Engineer: The target is a lipocalin-like domain-containing protein from Bacteroidota: MKKIVLTLLAAATMIGCAKWENKSTEFKVTGLWTGVNQQINIQALPFLDSTILTSTTDVTANFMENGGLTIDSAGSQIDSLGWAIMNDTILSLKGIDIGLDILGGAVPSNINFVIKTLEQDAFTFRYDTTLTQSVPGIPIPIAFDLTQIQRWVK

The starting minibinder is: DEFLDAIYAFLKKLDKNTPPSSEQFKELKKQLEEAFDKLEKLIKKADEGELSEELFMEIMKAIYRVLGLIILISFLGLFFFFSSDSFSQ

Predicted complex (target, then binder):
Amino acid sequence: MKKIVLTLLAAATMIGCAKWENKSTEFKVTGLWTGVNQQINIQALPFLDSTILTSTTDVTANFMENGGLTIDSAGSQIDSLGWAIMNDTILSLKGIDIGLDILGGAVPSNINFVIKTLEQDAFTFRYDTTLTQSVPGIPIPIAFDLTQIQRWVK
Amino acid sequence: DEFLDAIYAFLKKLDKNTPPSSEQFKELKKQLEEAFDKLEKLIKKADEGELSEELFMEIMKAIYRVLGLIILISFLGLFFFFSSDSFSQ
């Protein structure tokens, strides 16, 4: 009896501990996340090196099973996007309008973030890119290195 | 000319989409307006006189600052401030 109870307890512990970890990345991302902060660094040395950290605790993101993503601020929906997971490591956000099209360049409507942390209560992802812009009178496009890190909790 | 007009359009877009926002957003908007004013003055100075190496470098610094602030503000507002629906209202 005690040997059987210890065996069942060990099996139940292993099943409980591994159950969430064995879920797909899509399953793990699905649900309602509350913002913590976002951090943005933009660099074009020697002209520019700037970092900003912004609190996002008033923002929630609902990653729906159908691939929809709704963003609420202060209880009111402010955006509706698409999301997908690629290669279990990339969070692709779709339908984004970041306002950079006014610089005369083609701005992709998808932004692909690298997932850095994905736990039951913590979700962190990062985007790194180099943005280039042509300016009349300047023969070489100027380049900016950008990093954005977003941190979310449940 | 087209470059300056594009920056002006971005500033108008930013004014139009001015929700209650964090102090950091307001500060960045102010910094962009100041940087753009400086860029305009430098370009006018270059048009009215001889373009020195010093003036050219000041113009380059101003261009980098204006564009960098535009990019920073755009990514700050990725989810929160800029949506295409805001233009139609």
């Amino acid at each position: 009896m005690k040997k059987i109870v210890l065996t069942l307890l060990a099996a139940a512990t292993m099943i409980g501990c591994a159950k969430w970890e064995n879920k797909s990345t899509e399953f793990k991302v699905t649900g309602l996340w509350t913002g913590v902060n976002q951090q943005i660094n933009i660099q074009a040395l020697p002209f520019l090196d700037s970092t900003i950290l912004t609190s996002t605790t008033d923002v929630t993101a609902n990653f729906m099973e159908n691939g929809g993503l709704t963003i609420d601020s202060a209880g009111s929906q402010i955006d509706s996007l698409g999301w997908a997971i690629m290669n279990d490591t990339i969070l692709s956000l779709k339908g984004i309008d970041i306002g950079l099209d006014i610089l005369g360049g083609a701005v992709p409507s998808n932004i692909n973030f690298v997932i850095k942390t994905l736990e039951q209560d913590a979700f962190t992802f990062r985007y790194d890119t180099t943005l280039t812009q042509s300016v009349p009178g300047i023969p070489i496009p100027i380049a900016f290195d950008l990093t954005q890190i977003q941190r979310w909790v449940k | 000319d087209e470059f300056l007009d594009a920056i002006y359009a971005f500033l108008k877009k930013l004014d139009k989409n001015t929700p209650p926002s964090s102090e950091q957003f307001k500060e960045l908007k102010k910094q962009l307006e100041e940087a753009f004013d400086k860029l305009e003055k430098l370009i006018k100075k270059a048009d009215e006189g001889e373009l020195s190496e010093e003036l050219f470098m000041e113009i380059m610094k101003a261009i980098y600052r204006v564009l960098g602030l535009i990019i920073l503000i755009s990514f700050l507002g990725l989810f929160f401030f800029f949506s295409s629906d805001s233009f139609s209202q």

Analyst: All structures and binding effects here come from computation, not measurement.

Engineer: Binder F3, in helix 1, rests on target V135 and P136; G68, in helix 3, grazes target I42, L48 and F144. Does binding survive F3→L with G68→D intact?

Analyst: No, it is predicted to weaken, so the start remains the parent sequence. Neither new residue can be placed reliably. Burying a charge among hydrophobic residues may be costly, as may losing the ring.

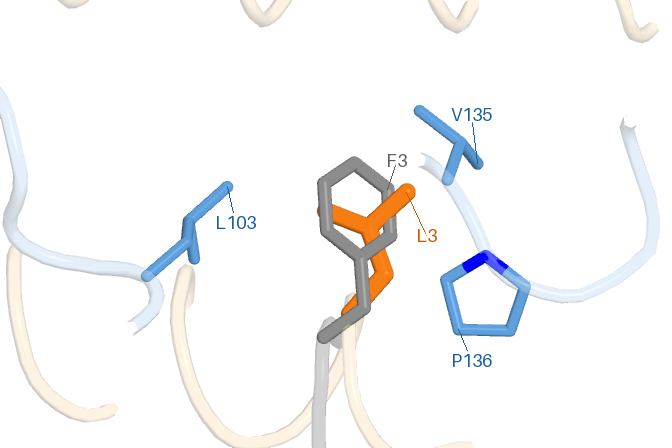
F3→L near target L103, V135 and P136, with the old side chain gray, the new orange and target residues blue. In every panel, a dashed line is a polar contact in that particular model; the discussion ignores those that don't recur across predictions.

Engineer: Binder S74, in helix 3, hydrogen-bonds to target I98's backbone and touches L100; loop residue S83 grazes target D97. Do S74→Y and S83→R improve affinity?

Analyst: No, predicted affinity is steady, and neither is kept. Y74 touches target I98, while R83 forms a salt bridge with target D79, perhaps offsetting the lost serine bond.

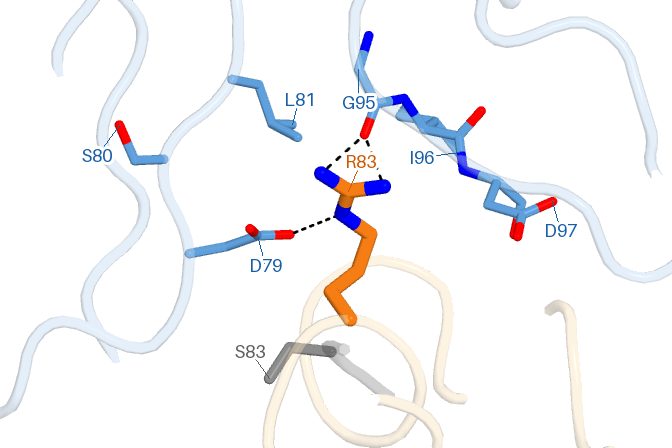
S83→R near target D79, L81, G95 and I96.

Engineer: Binder Q24, in helix 2, hydrogen-bonds to target L53 and T54; L76, in helix 3, contacts target Q38, I40 and T54. Are Q24→E and L76→I gain-of-affinity substitutions?

Analyst: No, computed affinity is about unchanged, and the parent sequence stands. E24 touches target T54 without those bonds, suggesting they are dispensable. I76 keeps a backbone bond to target Q38 and meets I40 and I52.

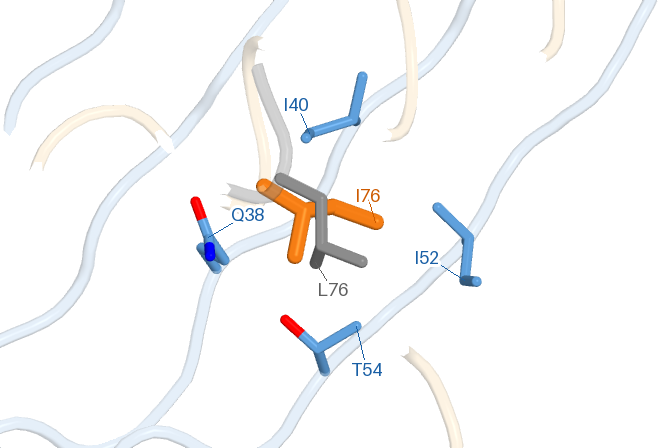
L76→I near target Q38, I40, I52 and T54.

Engineer: Binder L72, in helix 3, touches target I40 and I52, and S74 bonds to target I98. Does the L72→M, S74→K candidate retain less affinity than the parent sequence?

Analyst: No, it is predicted to hold more and becomes the parent sequence. M72 spans target I42, S50 and I52, and K74 hydrogen-bonds to the target backbone at D101 and I102. Lysine's reach may secure that loop, though either substitution could be responsible.

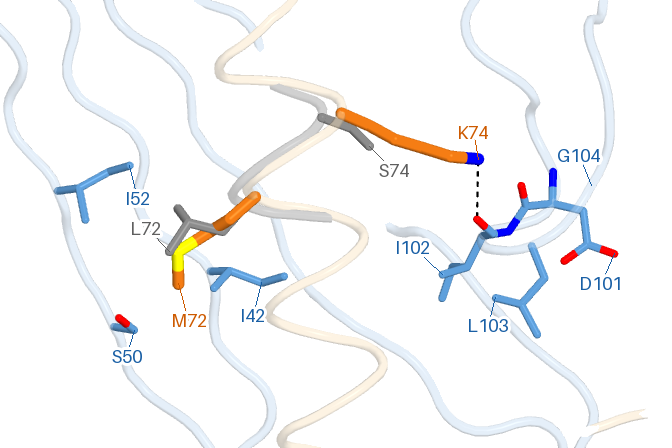
L72→M and S74→K near target I42, S50, I52, D101 and I102.

Engineer: Binder K74 holds that loop, and nearby I71 nestles against target I42, I102, L131 and F144. Do I71→L and K74→T hurt binding?

Analyst: Yes, modelled binding suffers, so both are discarded. L71 loses target I42 and I102 while gaining L103. T74 touches target I98 and seems too short for lysine's bonds.

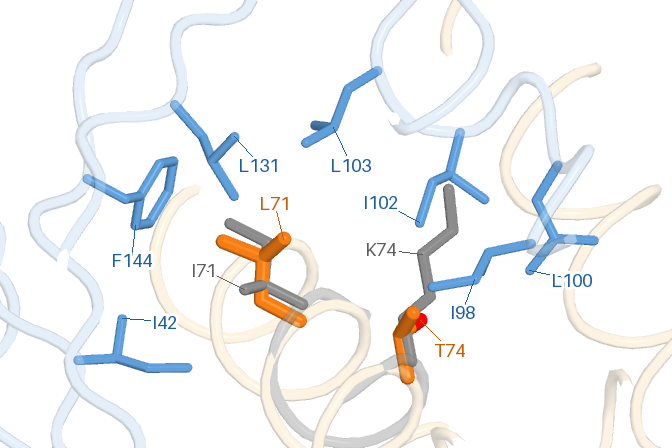
I71→L and K74→T near target I42, I98, I102 and F144.

Engineer: Binder K74 bonds to target D101 and I102; L76 touches target Q38, I40, I52 and T54. Does binding survive K74→L with L76→R?

Analyst: No, predicted binding weakens sharply, and the parent sequence stays. L74 touches target L100, but its side chain cannot hydrogen-bond. R76 bonds to target T54 yet brings charge beside hydrophobic I40. Both may contribute.

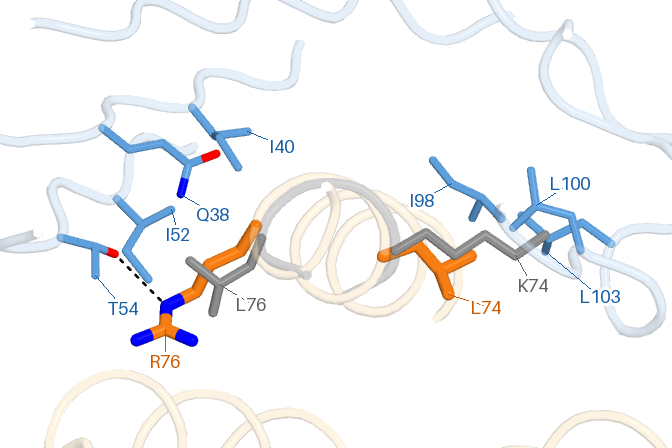
K74→L and L76→R near target I40, T54 and L100.

Engineer: Binder I70, in helix 3, leans on target I102; loop residue F82 brushes target D97 and I98. Do I70→R and F82→Y improve affinity?

Analyst: No, computed affinity drops, and neither is kept. R70 meets target L103 instead, while Y82 remains peripheral. Losing the hydrophobic contact with target I102 is a plausible cause.

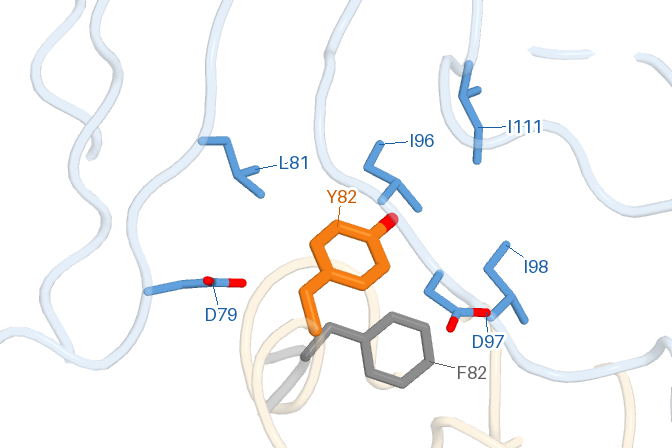
F82→Y near target D79, I96, D97 and I98.

Engineer: Binder F3 now touches target L103, V135 and P136, and I70 meets target I102. Are F3→M and I70→A gain-of-affinity substitutions?

Analyst: No, together they reduce predicted affinity and are dropped. M3 keeps only target V135, and A70 has no lasting contact, suggesting too little hydrophobic coverage.

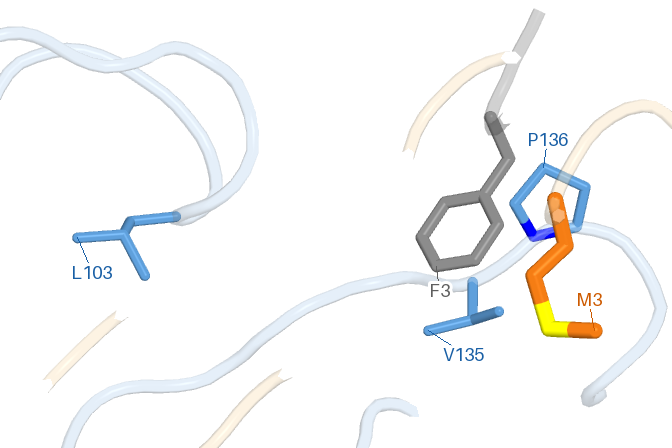
F3→M near target L103, V135 and P136.

Engineer: Binder E2, in helix 1, has no stable contact; F75, in helix 3, touches target I98, Y127 and L146. Does the E2→P, F75→T candidate retain less affinity?

Analyst: No, it is predicted to hold more and becomes the parent sequence. T75 fits against target I40, L146 and Q148, keeping a backbone bond to Q148, while P2 stays off the interface. The smaller threonine may suit these strands better, though its effect isn't isolated.

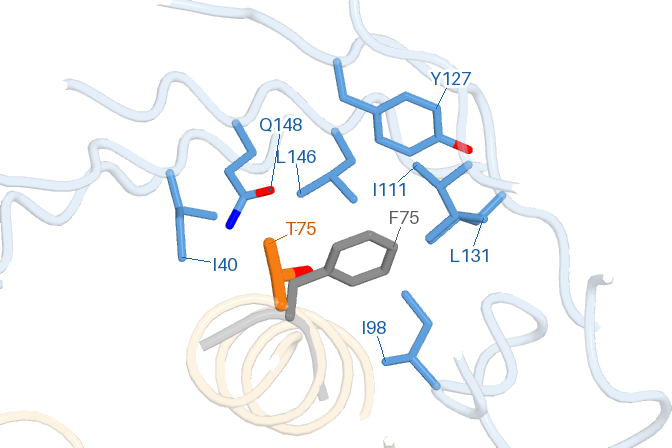
F75→T near target I40, Y127, L146 and Q148.

Engineer: Binder Q24 touches target I52 and T54; R65, in helix 3, has no persistent partner. Do Q24→E and R65→I hurt binding?

Analyst: No, modelled binding is essentially unchanged, and the parent sequence stays. E24 retains target T54 and I65 gains no partner, so charge probably matters little here.

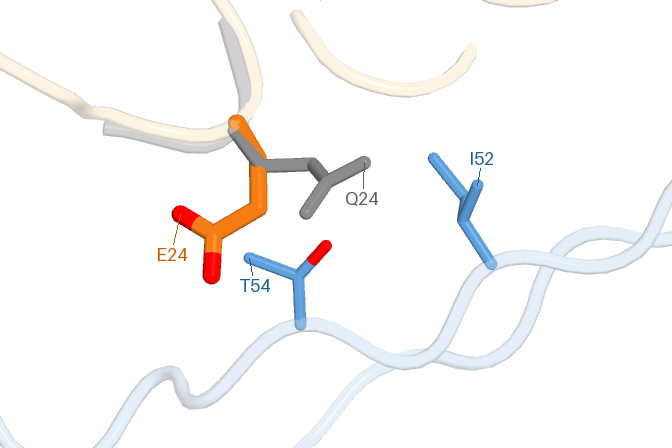
Q24→E near target I52 and T54.

Engineer: Binder I71 contacts target I42, L131, F144 and L146; loop residue F80 contacts target V59 and the target's own I71. Does binding survive I71→M with F80→M intact?

Analyst: No, it is predicted to weaken, so neither stays. M71 trades target L146 for L100, and M80 meets target T56, V59 and S73. Flexible methionines may fill these sites less snugly.

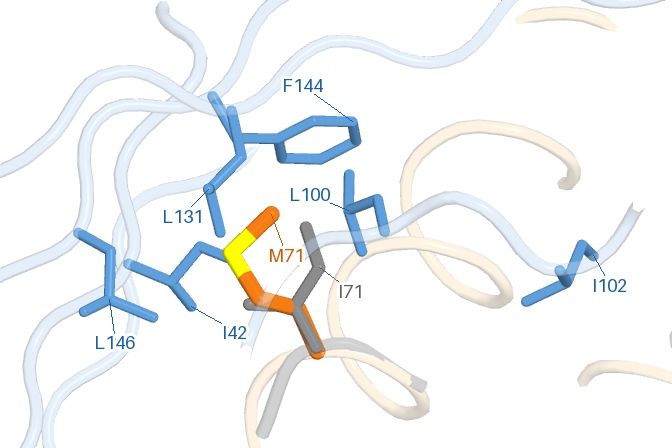
I71→M near target I42, L100, L131, F144 and L146.

Engineer: Binder S83 skims target D79 and G95; S84, in helix 4, has no stable contact. Do S83→G and S84→N improve affinity?

Analyst: No, predicted affinity is steady, and neither is adopted. G83's backbone bonds to target D79, while N84 finds no partner. That bond may merely replace one with water.

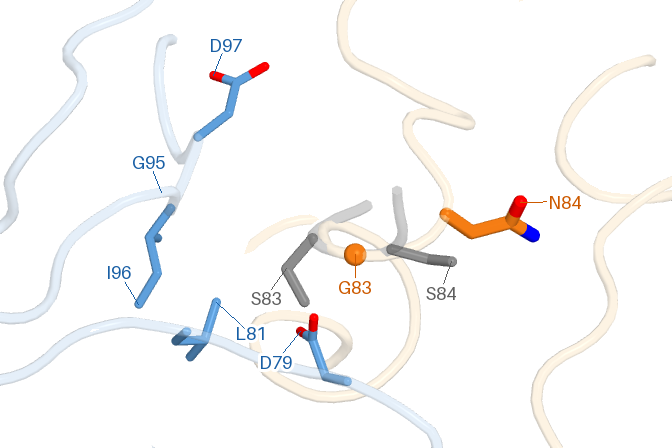
S83→G and S84→N near target D79 and G95.

Engineer: Binder F3 covers target V135 and P136, and I70 touches target I102. Are F3→H and I70→M gain-of-affinity substitutions?

Analyst: No, the pair reduces computed affinity and is dropped. H3 keeps only target P136, while M70 reaches target L100 and I102. Polar histidine may suit its hydrophobic patch poorly.

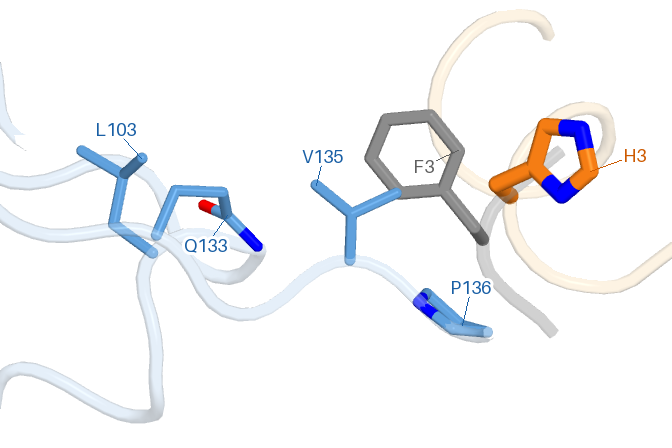
F3→H near target V135 and P136.

Engineer: Binder Y64, in helix 3, sits among target A44, F47, I142 and F144; F82 grazes target D97. Does the Y64→D, F82→M candidate retain less affinity?

Analyst: Yes, far less in the prediction, so the parent sequence stands. The binder shifts, with D64 meeting target I42, L48 and S50, and M82 touching target D79. Replacing a ring with a charge in a hydrophobic cluster is the likelier cause.

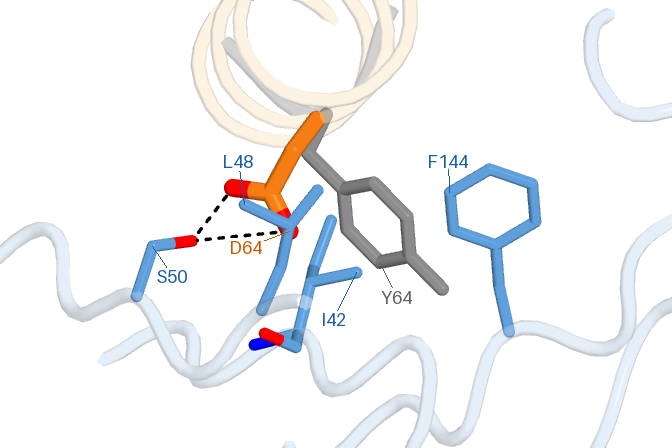
Y64→D near target I42, L48, S50 and F144, with the old binder overlaid on the new pose.

Engineer: Binder M60, in helix 3, touches target F47 and I138, and F3 covers target V135 and P136. Do F3→L and M60→W hurt binding?

Analyst: Yes, predicted binding suffers, and both are discarded. L3 loses target P136. W60 adds target I142, but binder I63 and L67 lose contacts, so tryptophan may crowd its neighbours.

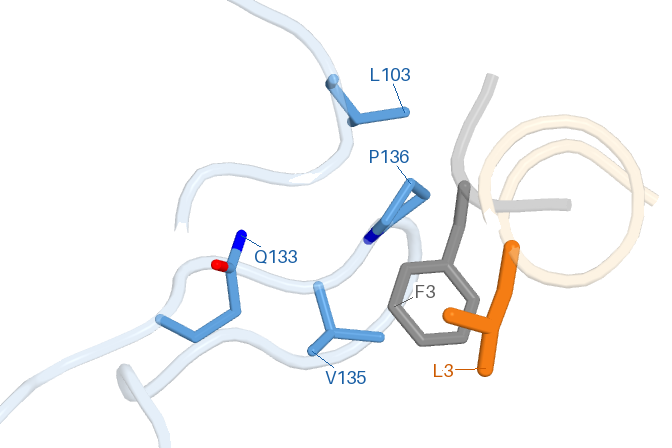
F3→L near target Q133, V135 and P136.

Engineer: Binder F82 only brushes target D97, and S83 skims target D79 and G95. Does binding survive F82→G with S83→P?

Analyst: Yes, it is predicted to stay intact, though neither is adopted. G82 grazes target D79 and P83 rests on target G95. The ring at 82 seems expendable.

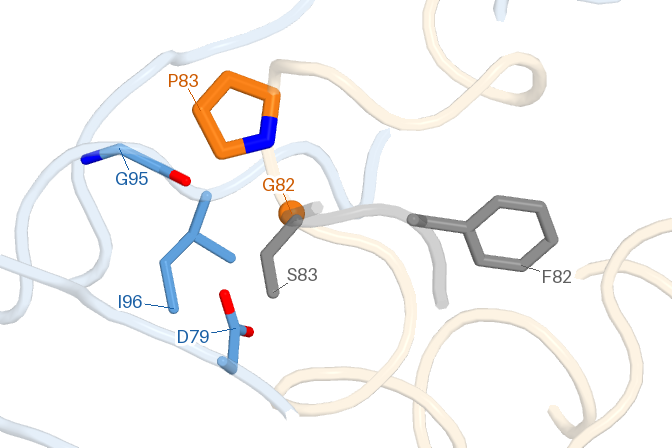
F82→G and S83→P near target D79, G95 and I96, with the old binder overlaid on the new pose.

Engineer: Binder F3 meets target V135 and P136; L76 meets target Q38, I40 and T54. Do F3→Y and L76→I improve affinity?

Analyst: No, computed affinity drops, and the parent sequence stays. Y3 keeps both partners and adds target L103, while I76 lies against target I40 and I52. The contacts don't explain the loss, though L76→I appeared in a neutral pair earlier, casting suspicion on tyrosine.

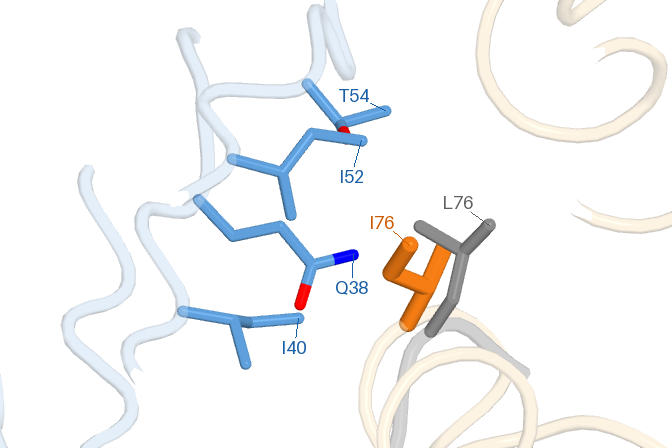
L76→I beside target Q38, I40, I52 and T54.

Engineer: Binder F81, in the loop, and D85, in helix 4, lack stable contacts. Are F81→Y and D85→K gain-of-affinity substitutions?

Analyst: Yes, together they improve predicted affinity, and both are kept. Y81 hydrogen-bonds to target S55's backbone, and K85 grazes target D97. The added hydroxyl, the complementary charge or both may help.

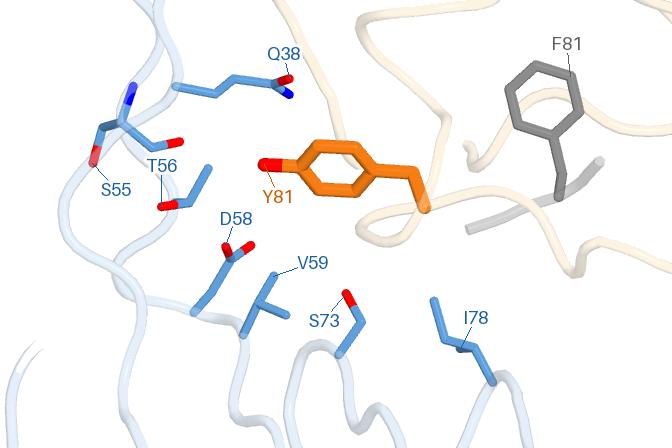
F81→Y near target S55 and T56, with the old binder overlaid on the new pose.

Engineer: Which candidate is best overall?

Analyst: That one, carrying E2→P, L72→M, S74→K, F75→T, F81→Y and D85→K, is predicted to bind far better than the start: DPFLDAIYAFLKKLDKNTPPSSEQFKELKKQLEEAFDKLEKLIKKADEGELSEELFMEIMKAIYRVLGLIIMIKTLGLFFYFSSKSFSQ

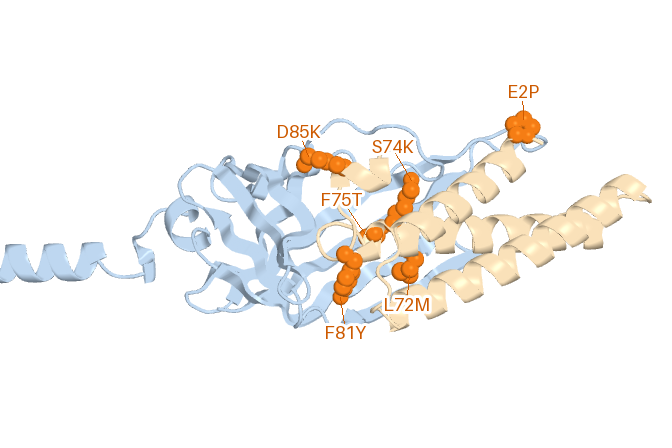
The final complex, with the target pale blue, the binder pale orange and substituted side chains as orange spheres.

Engineer: What does this target want from a binder?

Analyst: The predictions favor a hydrophobic face on helix 3: aromatic Y64 against target F47 and F144, branched L67, I70 and I71 around target I102 and F144, and M72 and L76 near target I40. They also favor phenylalanine at binder position 3 against target V135 and P136, while binder F79 and F80 cover further hydrophobic strand residues.

Among polar residues, they favor a long donor at binder 74 for the target's loop backbone, compact threonine at 75, tyrosine at 81 for target S55, and possibly positive charge at 85. Binder positions 24, 65 and 82 to 84 look tolerant.

Because substitutions come in pairs, each preference is an inference. With that caveat, the predictions argue against charge at binder 64, 68, 70 or 76, extra bulk at 60, and replacing F3, I71 or K74.